# Tuning a nanobody against thioredoxin

The target is thioredoxin from Blattabacterium: MLQEINDGNFEKLISESKNPVMVDFWAPWCAPCRALSILLEEIFSEYHTKVSVFKLNVDNNPKISSKYGIRSIPTMIFFKNGKKKDLHIGILSKEDIRKKLDALIVT

The starting nanobody, numbered sequentially along its chain, is: QLQLVESGGGLVQAGGSMRLSCAASGFISNILVGWHRQAPGKQRELVAKISGDSTSYDDSVKGRFTISRDNTKNTVYLQMNSLKVEDTAVYYCAALDSYGYWTLIYWGQGTQVTVSS

Co-folded model of the target and the binder:
């Protein structure tokens, strides 16, 4: 199961991570969000030593959601060295997610 | 951009009733609308949702709360009966407007409901 993060620990986890980080902004009552979560669980098994993958439930985390202007879900935000590198709104195929993670790792 | 404005909150005695309204600035007939609440010191929780004619409720409010929609007024209601002190919370209206691969989320600013005994 992917780790859930929150308003209280988000900044620390992003800034202190040695690996690149991807955060899935989601809500349980959002159907495409649930579909993406299934794909991310599969991908995490491939990337767990190279990328940190977290989920943030927007229903319960208004501070971080507002900070990043989350108006659409699911939204994936990609971080490296504490800096936002990429953002995608909506579900992606597993292969497109792999492409984004691979790019994040090498850059 | 869809705007949601809640109204109808206030002070009510335990056992009483109250109706909340969520007025939308646009069409809501084909979107998922939910009422959430956040009690002091607790996380926000979904208590009721409506999509088309389909409704769903959290177990803590089943039989006491009813969600309904008036498409001619673009308004969603939450009828709250047999209120308990535990129902004290800020109540938020939210909407999910789905586009297949992604969903726009909209939140109202909330309305306070206080249930006294």
């Amino acid at each position: 199961m992917l780790q859930e993060i929150n308003d209280g620990n988000f900044e620390k986890l992003i800034s202190e991570s040695k690996n690149p980080v991807m955060v899935d902004f989601w809500a349980p009552w959002c159907a495409p969000c649930r579909a993406l979560s299934i794909l991310l669980e599969e991908i995490f098994s491939e990337y767990h030593t190279k990328v940190s993958v977290f989920k943030l439930n927007v229903d319960n985390n208004p501070k971080i959601s507002s900070k990043y202007g989350i108006r659409s879900i699911p939204t994936m935000i990609f971080f490296k060295n504490g800096k936002k590198k990429d953002l995608h709104i909506g579900i992606l195929s597993k292969e497109d997610i792999r492409k984004k993670l691979d790019a994040l790792i090498v850059t | 951009q869809l705007q949601l404005v809640e109204s109808g909150g206030g002070l009510v005695q335990a056992g009483g009733s109250m109706r909340l309204s969520c007025a939308a600035s646009g069409f809501i007939s084909n979107i998922l609308v939910g009422w959430h609440r956040q009690a002091p010191g607790k996380q926000r929780e979904l208590v009721a949702k409506i999509s088309g004619d389909s409704t769903s409720y959290d177990d803590s409010v089943k039989g006491r709360f009813t969600i309904s929609r008036d498409n001619t007024k673009n308004t969603v209601y939450l009828q709250m009966n047999s209120l308990k002190v535990e129902d004290t919370a800020v109540y938020y209206c939210a909407a999910l407007d789905s586009y297949g691969y992604w969903t726009l989320i909209y939140w109202g600013q909330g309305t306070q409901v206080t249930v006294s005994s």

All structures and binding effects described here are computed predictions, not measurements.

## Val33Ile

Val33, in the binder's CDR1 loop, only grazes the target's Trp29. What does the slightly larger isoleucine do here?

Predicted binding is weaker, so the starting design remains the template, the best design so far. This candidate cannot be placed reliably on the target, leaving no contacts to explain the loss.

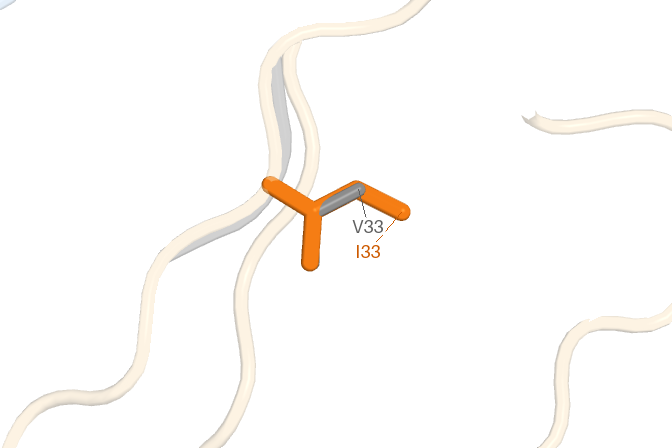
Val33Ile is overlaid on the template's pose, old side chain gray and new orange, with no target residue (blue in other close-ups) near enough to draw. These views use one predicted model apiece and draw its polar contacts as dashes; the description keeps to bonds found in a majority of the models.

## Gly34Met, Thr103Val and Ile105Tyr

CDR1's Gly34 brushes the target's Trp29. In CDR3, Thr103 and Ile105 form backbone hydrogen bonds with target Ile73 and Arg71 respectively, and Ile105 rests against both. How do methionine, valine and tyrosine fare in their places?

The combination is predicted to be harmful, and no dependable binding geometry emerges. Added bulk may crowd the interface, but no single swap can be blamed.

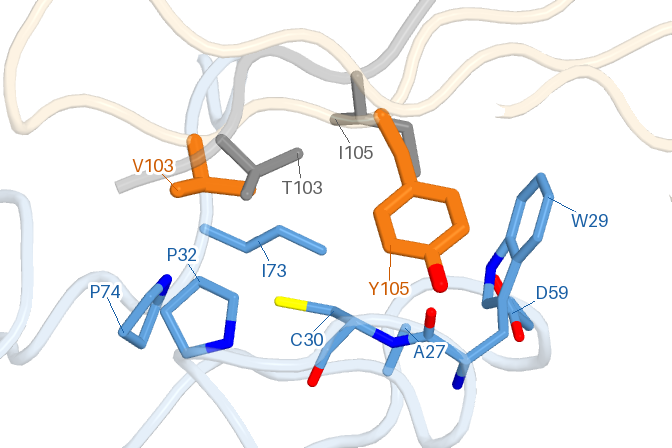
Ile105Tyr and Thr103Val are overlaid on the template's pose near target Trp29, Cys30, Asp59 and Ile73.

## Leu32Gly, Leu96Val and Leu104Phe

Three binder leucines meet the target: Leu32 at Trp29, Leu96 at Trp29 and Cys30, and Leu104 at Ser72. What if the first two shrink and the third becomes aromatic?

Predicted binding weakens, and the nanobody's placement is uncertain. Losing nonpolar cover around target Trp29 is one plausible cause.

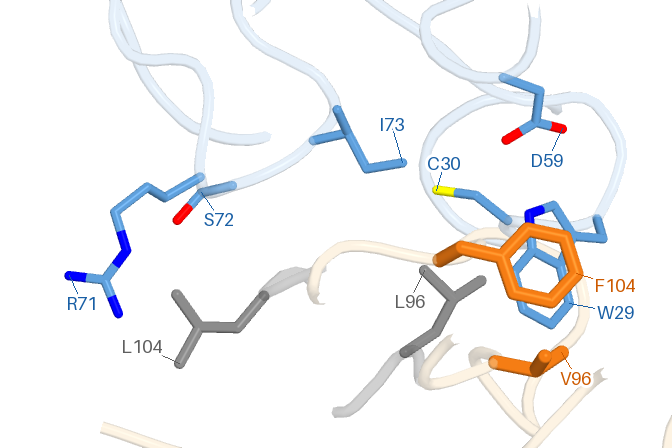
Leu104Phe and Leu96Val are overlaid on the template's pose beside target Trp29, Cys30, Arg71 and Ser72.

## Gly100Ile, Tyr101Trp and Leu104Gln

In CDR3, Gly100 skims target Pro32, Tyr101 holds target Ile91 through packing and a backbone hydrogen bond, and Leu104 leans on target Ser72. What comes of enlarging the first two and making the third polar?

The set is predicted to be harmless but no real improvement, so the template stays. Ile100 and Trp101 repeat the old contacts, while Gln104 hydrogen-bonds to target Ser72 and the backbone of target Arg71. Binder Arg44 and Lys49 also reach target Asp59 and Trp29, respectively. Extra contacts need not mean stronger predicted binding.

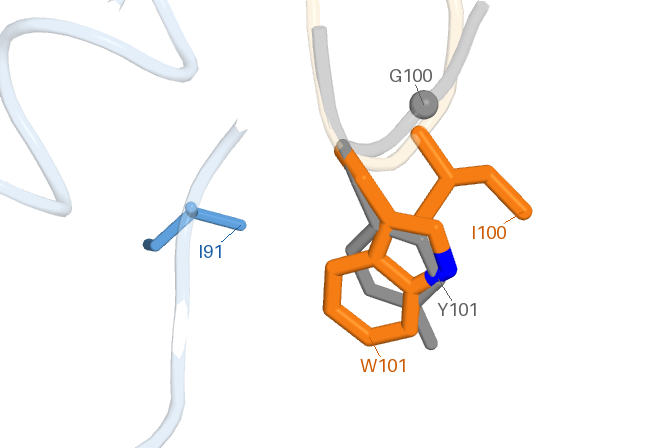
Tyr101Trp and Gly100Ile appear with target Ile91.

## Leu96Val, Trp102Tyr and Thr103Ile

Binder Leu96 lies against target Trp29 and Cys30, Trp102 covers target Ile89, and Thr103 pairs with the backbone of target Ile73. How does CDR3 respond to smaller residues at 96 and 102 and a larger one at 103?

Predicted binding is weaker. Without a trustworthy model of the complex, the cause stays open.

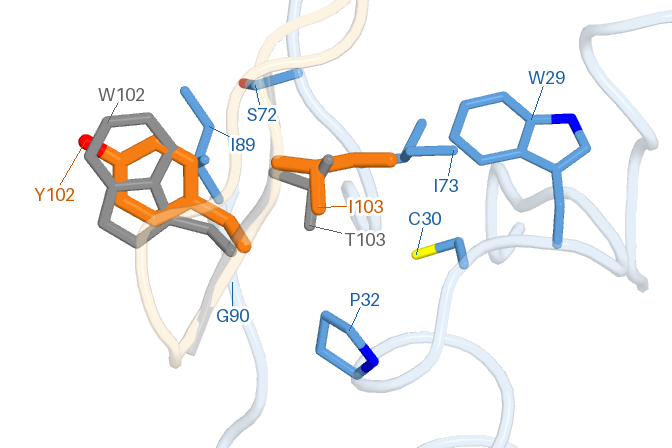
Thr103Ile and Trp102Tyr are shown among target Cys30, Pro32, Ile73 and Ile89.

## Tyr101Gly

Binder Tyr101 both rests on target Ile91 and bonds to its backbone. What happens when the side chain is removed?

The swap is predicted to be helpful, and this candidate becomes the template. Gly101 keeps the hydrogen bond, which needs no side chain, and binder Thr103 now settles against target Cys30 and Ile73. Glycine's flexibility may let the loop seat more closely.

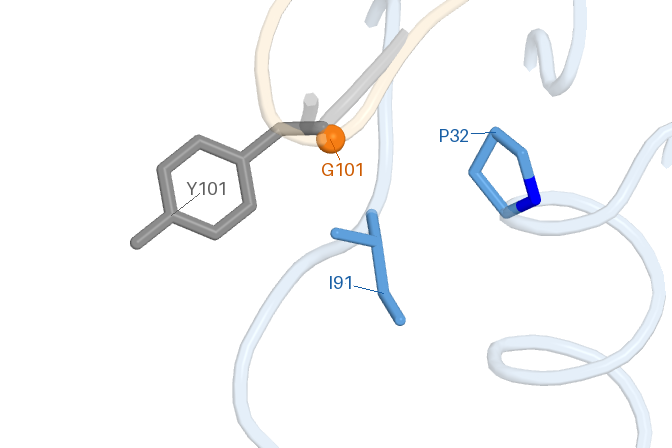
Tyr101Gly is shown beside target Pro32 and Ile91.

## Gly34Asp

Binder Gly34 makes only glancing contact with target Trp29. How does a short acidic side chain fare there?

Predicted binding is much weaker, with no reliable placement. The space left by glycine probably accommodates the target's indole ring, and aspartate would bring both bulk and a charge that is costly to bury.

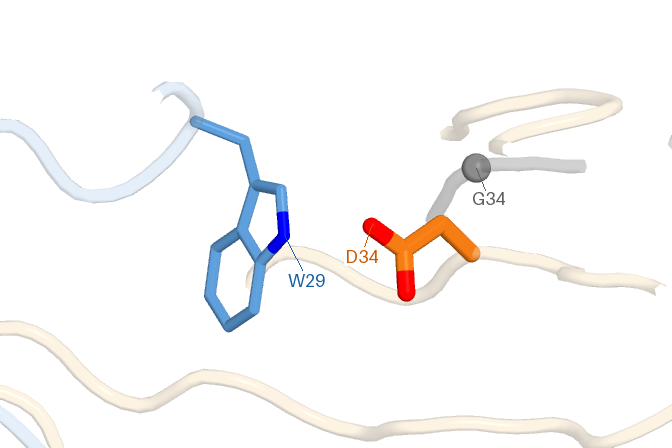
Gly34Asp is shown with target Trp29.

## Gly34Arg, Leu96Asp and Gly101Asp

Binder Gly34 borders target Trp29, Leu96 contacts that ring and target Cys30, and Gly101 bonds to target Ile91. What is the effect of a charge at all three?

Together they are predicted to be very harmful, and the modelled complex is unreliable. Charges beside the nonpolar ring are the likelier culprits, but this candidate cannot separate them from Gly101Asp.

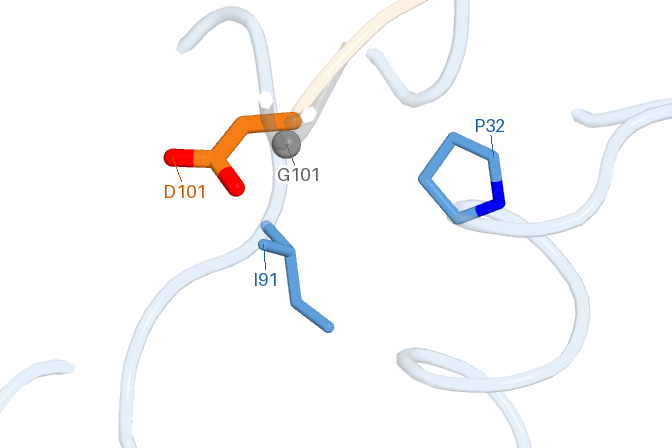
Gly101Asp appears beside target Pro32 and Ile91.

## Gly34Glu, Leu96Gln and Thr103Gln

Binder Gly34, Leu96 and Thr103 between them face the target's Trp29, Cys30 and Ile73. How do long polar side chains suit that patch?

Predicted binding is far weaker, and no convincing arrangement is found. These groups would probably give up water without finding enough hydrogen-bond partners on a largely nonpolar surface.

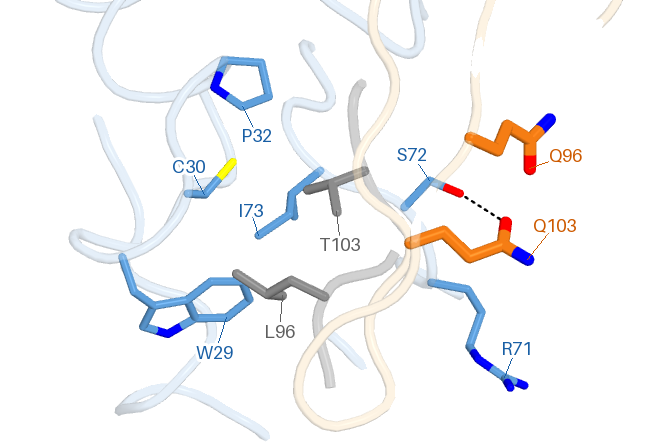
Thr103Gln and Leu96Gln are drawn with target Trp29, Cys30, Pro32 and Ile73.

## Thr103Ser

Binder Thr103 presses against target Cys30 and Ile73 while bonding to the latter's backbone. Does removing its methyl group matter?

Predicted binding is much stronger, and Ser103 joins the template. The backbone bond survives although this residue's packing is lost. Binder Leu96 now also reaches target Ile73, and Trp102 reaches target Ser72, from which Leu104 eases away. The methyl may have acted as a wedge, keeping neighboring residues from their best fit.

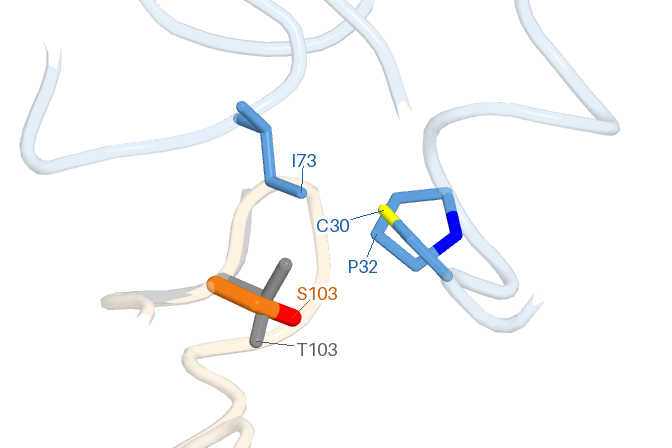
Thr103Ser is shown with target Cys30, Pro32 and Ile73.

## Gly100Tyr

Gly100 in CDR3 scarcely meets target Pro32. Aromatic rings often stack on proline, so what does tyrosine do here?

It is predicted to be very harmful, and no credible binding geometry results. The reason is unclear: an earlier candidate tolerates isoleucine here alongside other swaps, so the position does not simply demand glycine.

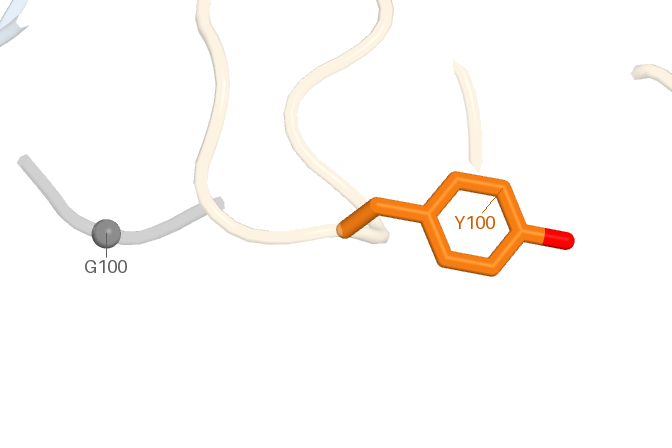
Gly100Tyr is overlaid on the template's pose, with no target residue close enough to draw.

## Ala94Val, Ala95Tyr and Ser103Leu

At the base of CDR3, Ala94 sits against target Trp29 and Ala95 just brushes it, while Ser103 bonds to target Ile73. What if all three grow?

Predicted binding becomes much weaker, and the placement is doubtful. Overfilling a snug interface is a reasonable guess, though the individual effects are unknown.

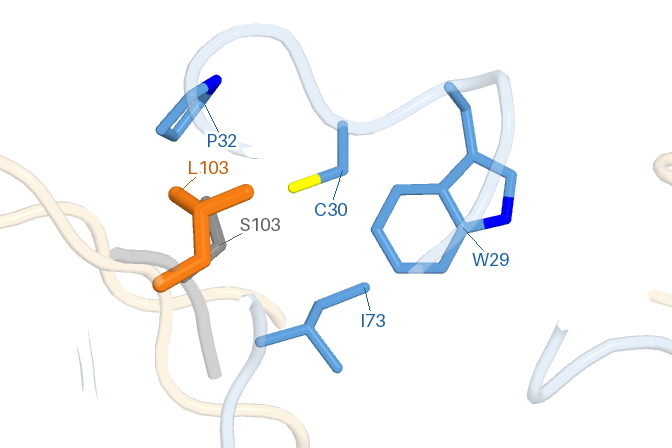
Ser103Leu is drawn among target Trp29, Cys30, Pro32 and Ile73.

## Ala94Ser, Leu96Val and Trp102Ala

Binder Ala94 touches target Trp29, Leu96 spans target Trp29, Cys30 and Ile73, and Trp102 covers target Ser72 and Ile89. What follows from making the first polar and trimming the others?

These swaps are predicted to be very harmful, leaving no well-defined complex. Each reduces nonpolar surface at a contact, which may account for the loss.

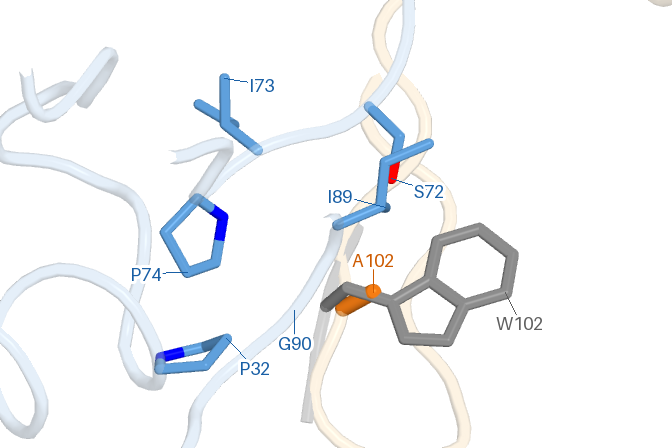
Trp102Ala appears with target Ser72, Ile73, Pro74 and Ile89.

## Leu32Phe, Gly100Arg and Leu104Val

Binder Leu32 rests on target Trp29, while Gly100 grazes target Pro32 and Leu104 grazes target Arg71 and Ser72. How do phenylalanine, arginine and valine compare?

Predicted binding is far weaker, with no dependable structure to inspect. Phenylalanine might crowd the target's tryptophan, but either CDR3 swap could also be responsible.

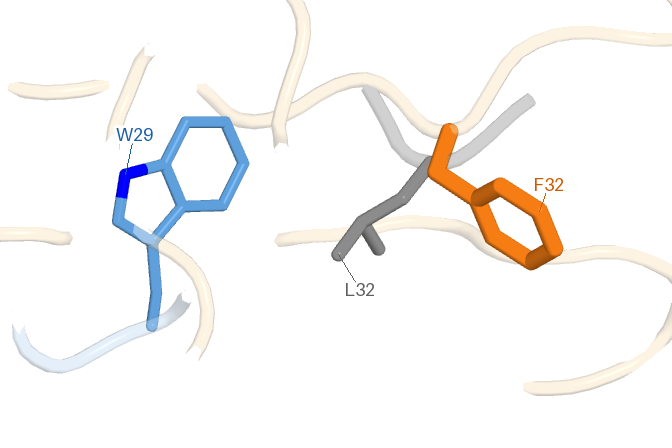
Leu32Phe is overlaid on the template's pose beside target Trp29.

## Gly101Asp, Trp102Tyr and Leu104Lys

Binder Gly101 bonds to target Ile91, Trp102 lies over target Ser72 and Ile89, and Leu104 hardly reaches target Arg71 and Ser72. What do two charges and a smaller ring bring?

Predicted binding is stronger, and all three swaps enter the template. Asp101 keeps the backbone bond and adds packing against target Ile91, Tyr102 preserves the old ring's contacts, and Lys104 stays peripheral. The charges may sit where water can still reach them, but no swap earns the credit alone.

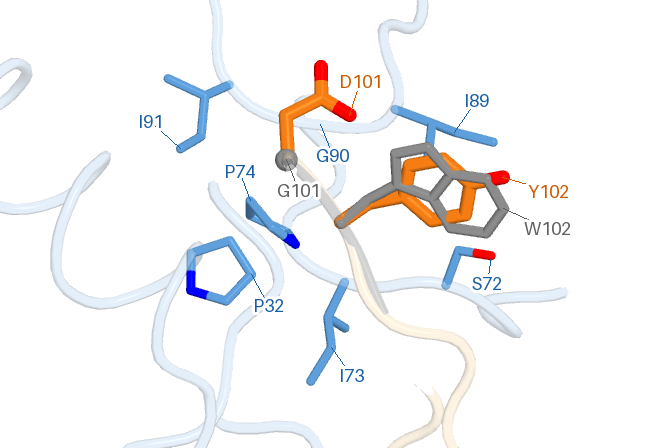
Trp102Tyr and Gly101Asp are shown with target Ser72, Ile89, Gly90 and Ile91.

## Ser103Thr

Binder Ser103 pairs with the backbone of target Ile73. With its neighbors changed, what does restoring the methyl group do?

The swap is predicted to be very harmful. The backbone bond persists, and binder His36 and Lys49 gain contacts with target Asp59 and Trp29, respectively, but Leu96 loses target Ile73. This supports the idea that threonine hinders the seating of nearby residues.

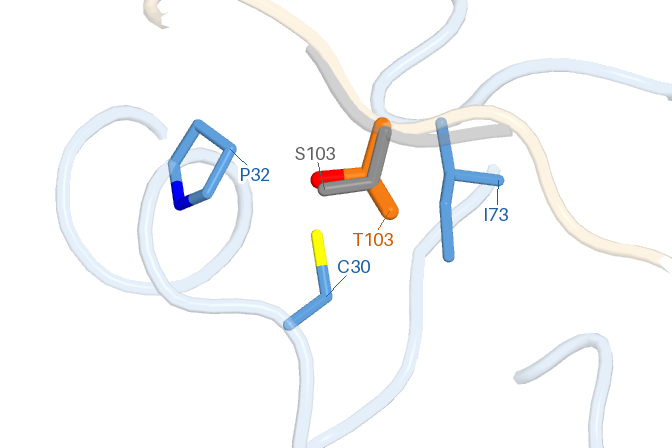
Ser103Thr appears beside target Cys30, Pro32 and Ile73.

## Leu96Val

Binder Leu96 bridges the target's Trp29, Cys30 and Ile73. How does valine, one carbon smaller, perform as the only swap?

Predicted binding is much weaker. Val96 retains only target Trp29, and binder Leu46 loses its hold on that ring. New contacts from binder His36 to target Asp59 and binder Arg44 to target Pro62 do not compensate. Valine appears too short to span the patch.

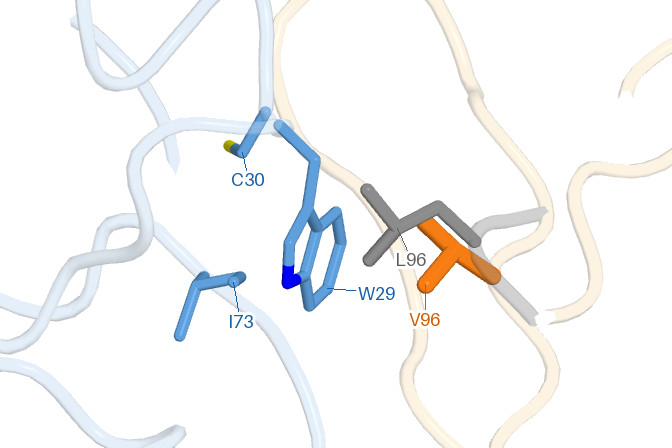
Leu96Val is shown with target Trp29, Cys30 and Ile73.

## Gly34Val

Binder Gly34 lies at the edge of target Trp29. What does a compact, uncharged side chain do beside that ring?

It is predicted to be very harmful. The nanobody adopts a different pose, in which Val34 faintly touches the target's Val106. Since both valine and aspartate weaken predicted binding on their own, size seems to be a problem regardless of charge.

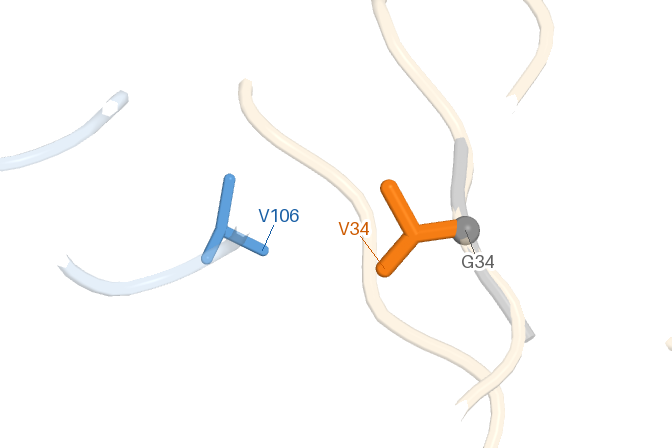
Gly34Val is shown with target Val106, the template overlaid on the candidate's pose.

## Leu96Val, Ser103Thr and Lys104Arg

Binder Leu96 contacts target Trp29, Cys30 and Ile73, Ser103 bonds to target Ile73, and Lys104 skims target Arg71 and Ser72. What if 96 shrinks as 103 grows, with arginine at 104?

Predicted binding is far weaker. Val96 reaches only target Trp29, which binder Leu46 and Ala94 both release. Thr103 keeps its bond, and binder Arg44 and Ile105 gain target Pro62 and Ile73, respectively. Arg104 lies against target Arg71, bringing like charges together. Repulsion may contribute, but the other swaps are each already predicted to be very harmful alone.

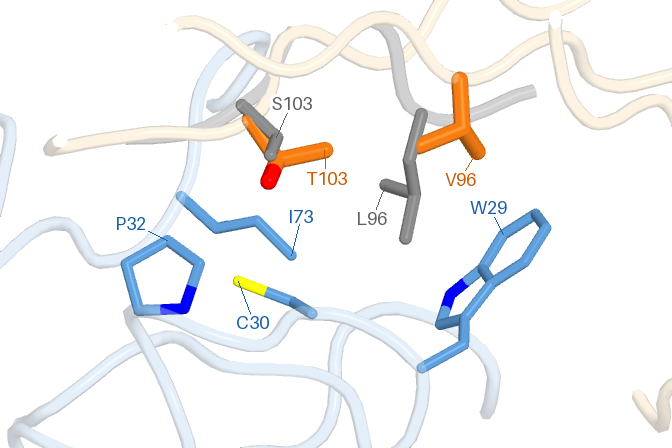
Ser103Thr and Leu96Val are drawn with target Trp29, Cys30, Pro32 and Ile73.

## The resulting design and what the target favors

The best design carries Tyr101Asp, Trp102Tyr, Thr103Ser and Leu104Lys, all in CDR3, and its predicted binding is much stronger than the starting nanobody's. Its interface is modelled with confidence.

Its sequence is: QLQLVESGGGLVQAGGSMRLSCAASGFISNILVGWHRQAPGKQRELVAKISGDSTSYDDSVKGRFTISRDNTKNTVYLQMNSLKVEDTAVYYCAALDSYGDYSKIYWGQGTQVTVSS

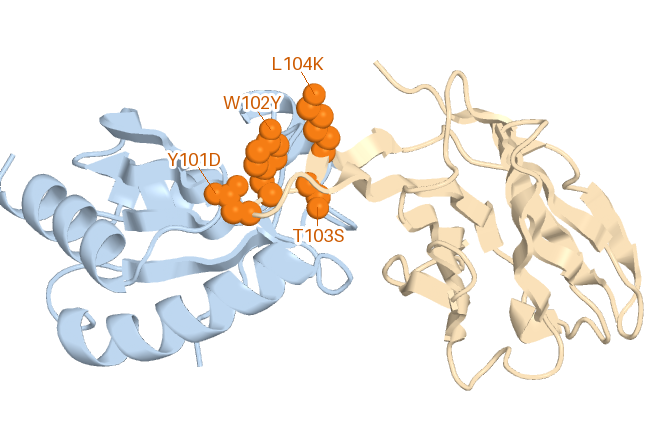
The whole complex shows the target in pale blue and the binder in pale orange, with side chains changed from the start as orange spheres.

The predictions favor a binder that cradles the target's Trp29 with Leu32, His36, Leu46, Ala94 and Leu96, while Gly34 appears to leave room for the ring. Position 96 does best with leucine, whose nonpolar reach extends to target Cys30 and Ile73. Framework residues Gln43, Arg44 and Trp107 add contacts around target Asp59 and Asn60.

They also favor a CDR3 whose backbone hydrogen-bonds at 101, 103 and 105 to target Ile91, Ile73 and Arg71, respectively. Small serine is preferred at 103, and either tryptophan or tyrosine at 102 can cover target Ile89. Binder positions 101 and 104 accept more variety, including charge.

The predictions argue against adding a side chain at binder position 34, shortening 96, enlarging 103, or placing isoleucine at 33 or tyrosine at 100. Combined swaps also caution against new polar groups around target Trp29. Throughout, a close fit at that ring and along the paired backbones appears to matter more than extra contacts at the edges.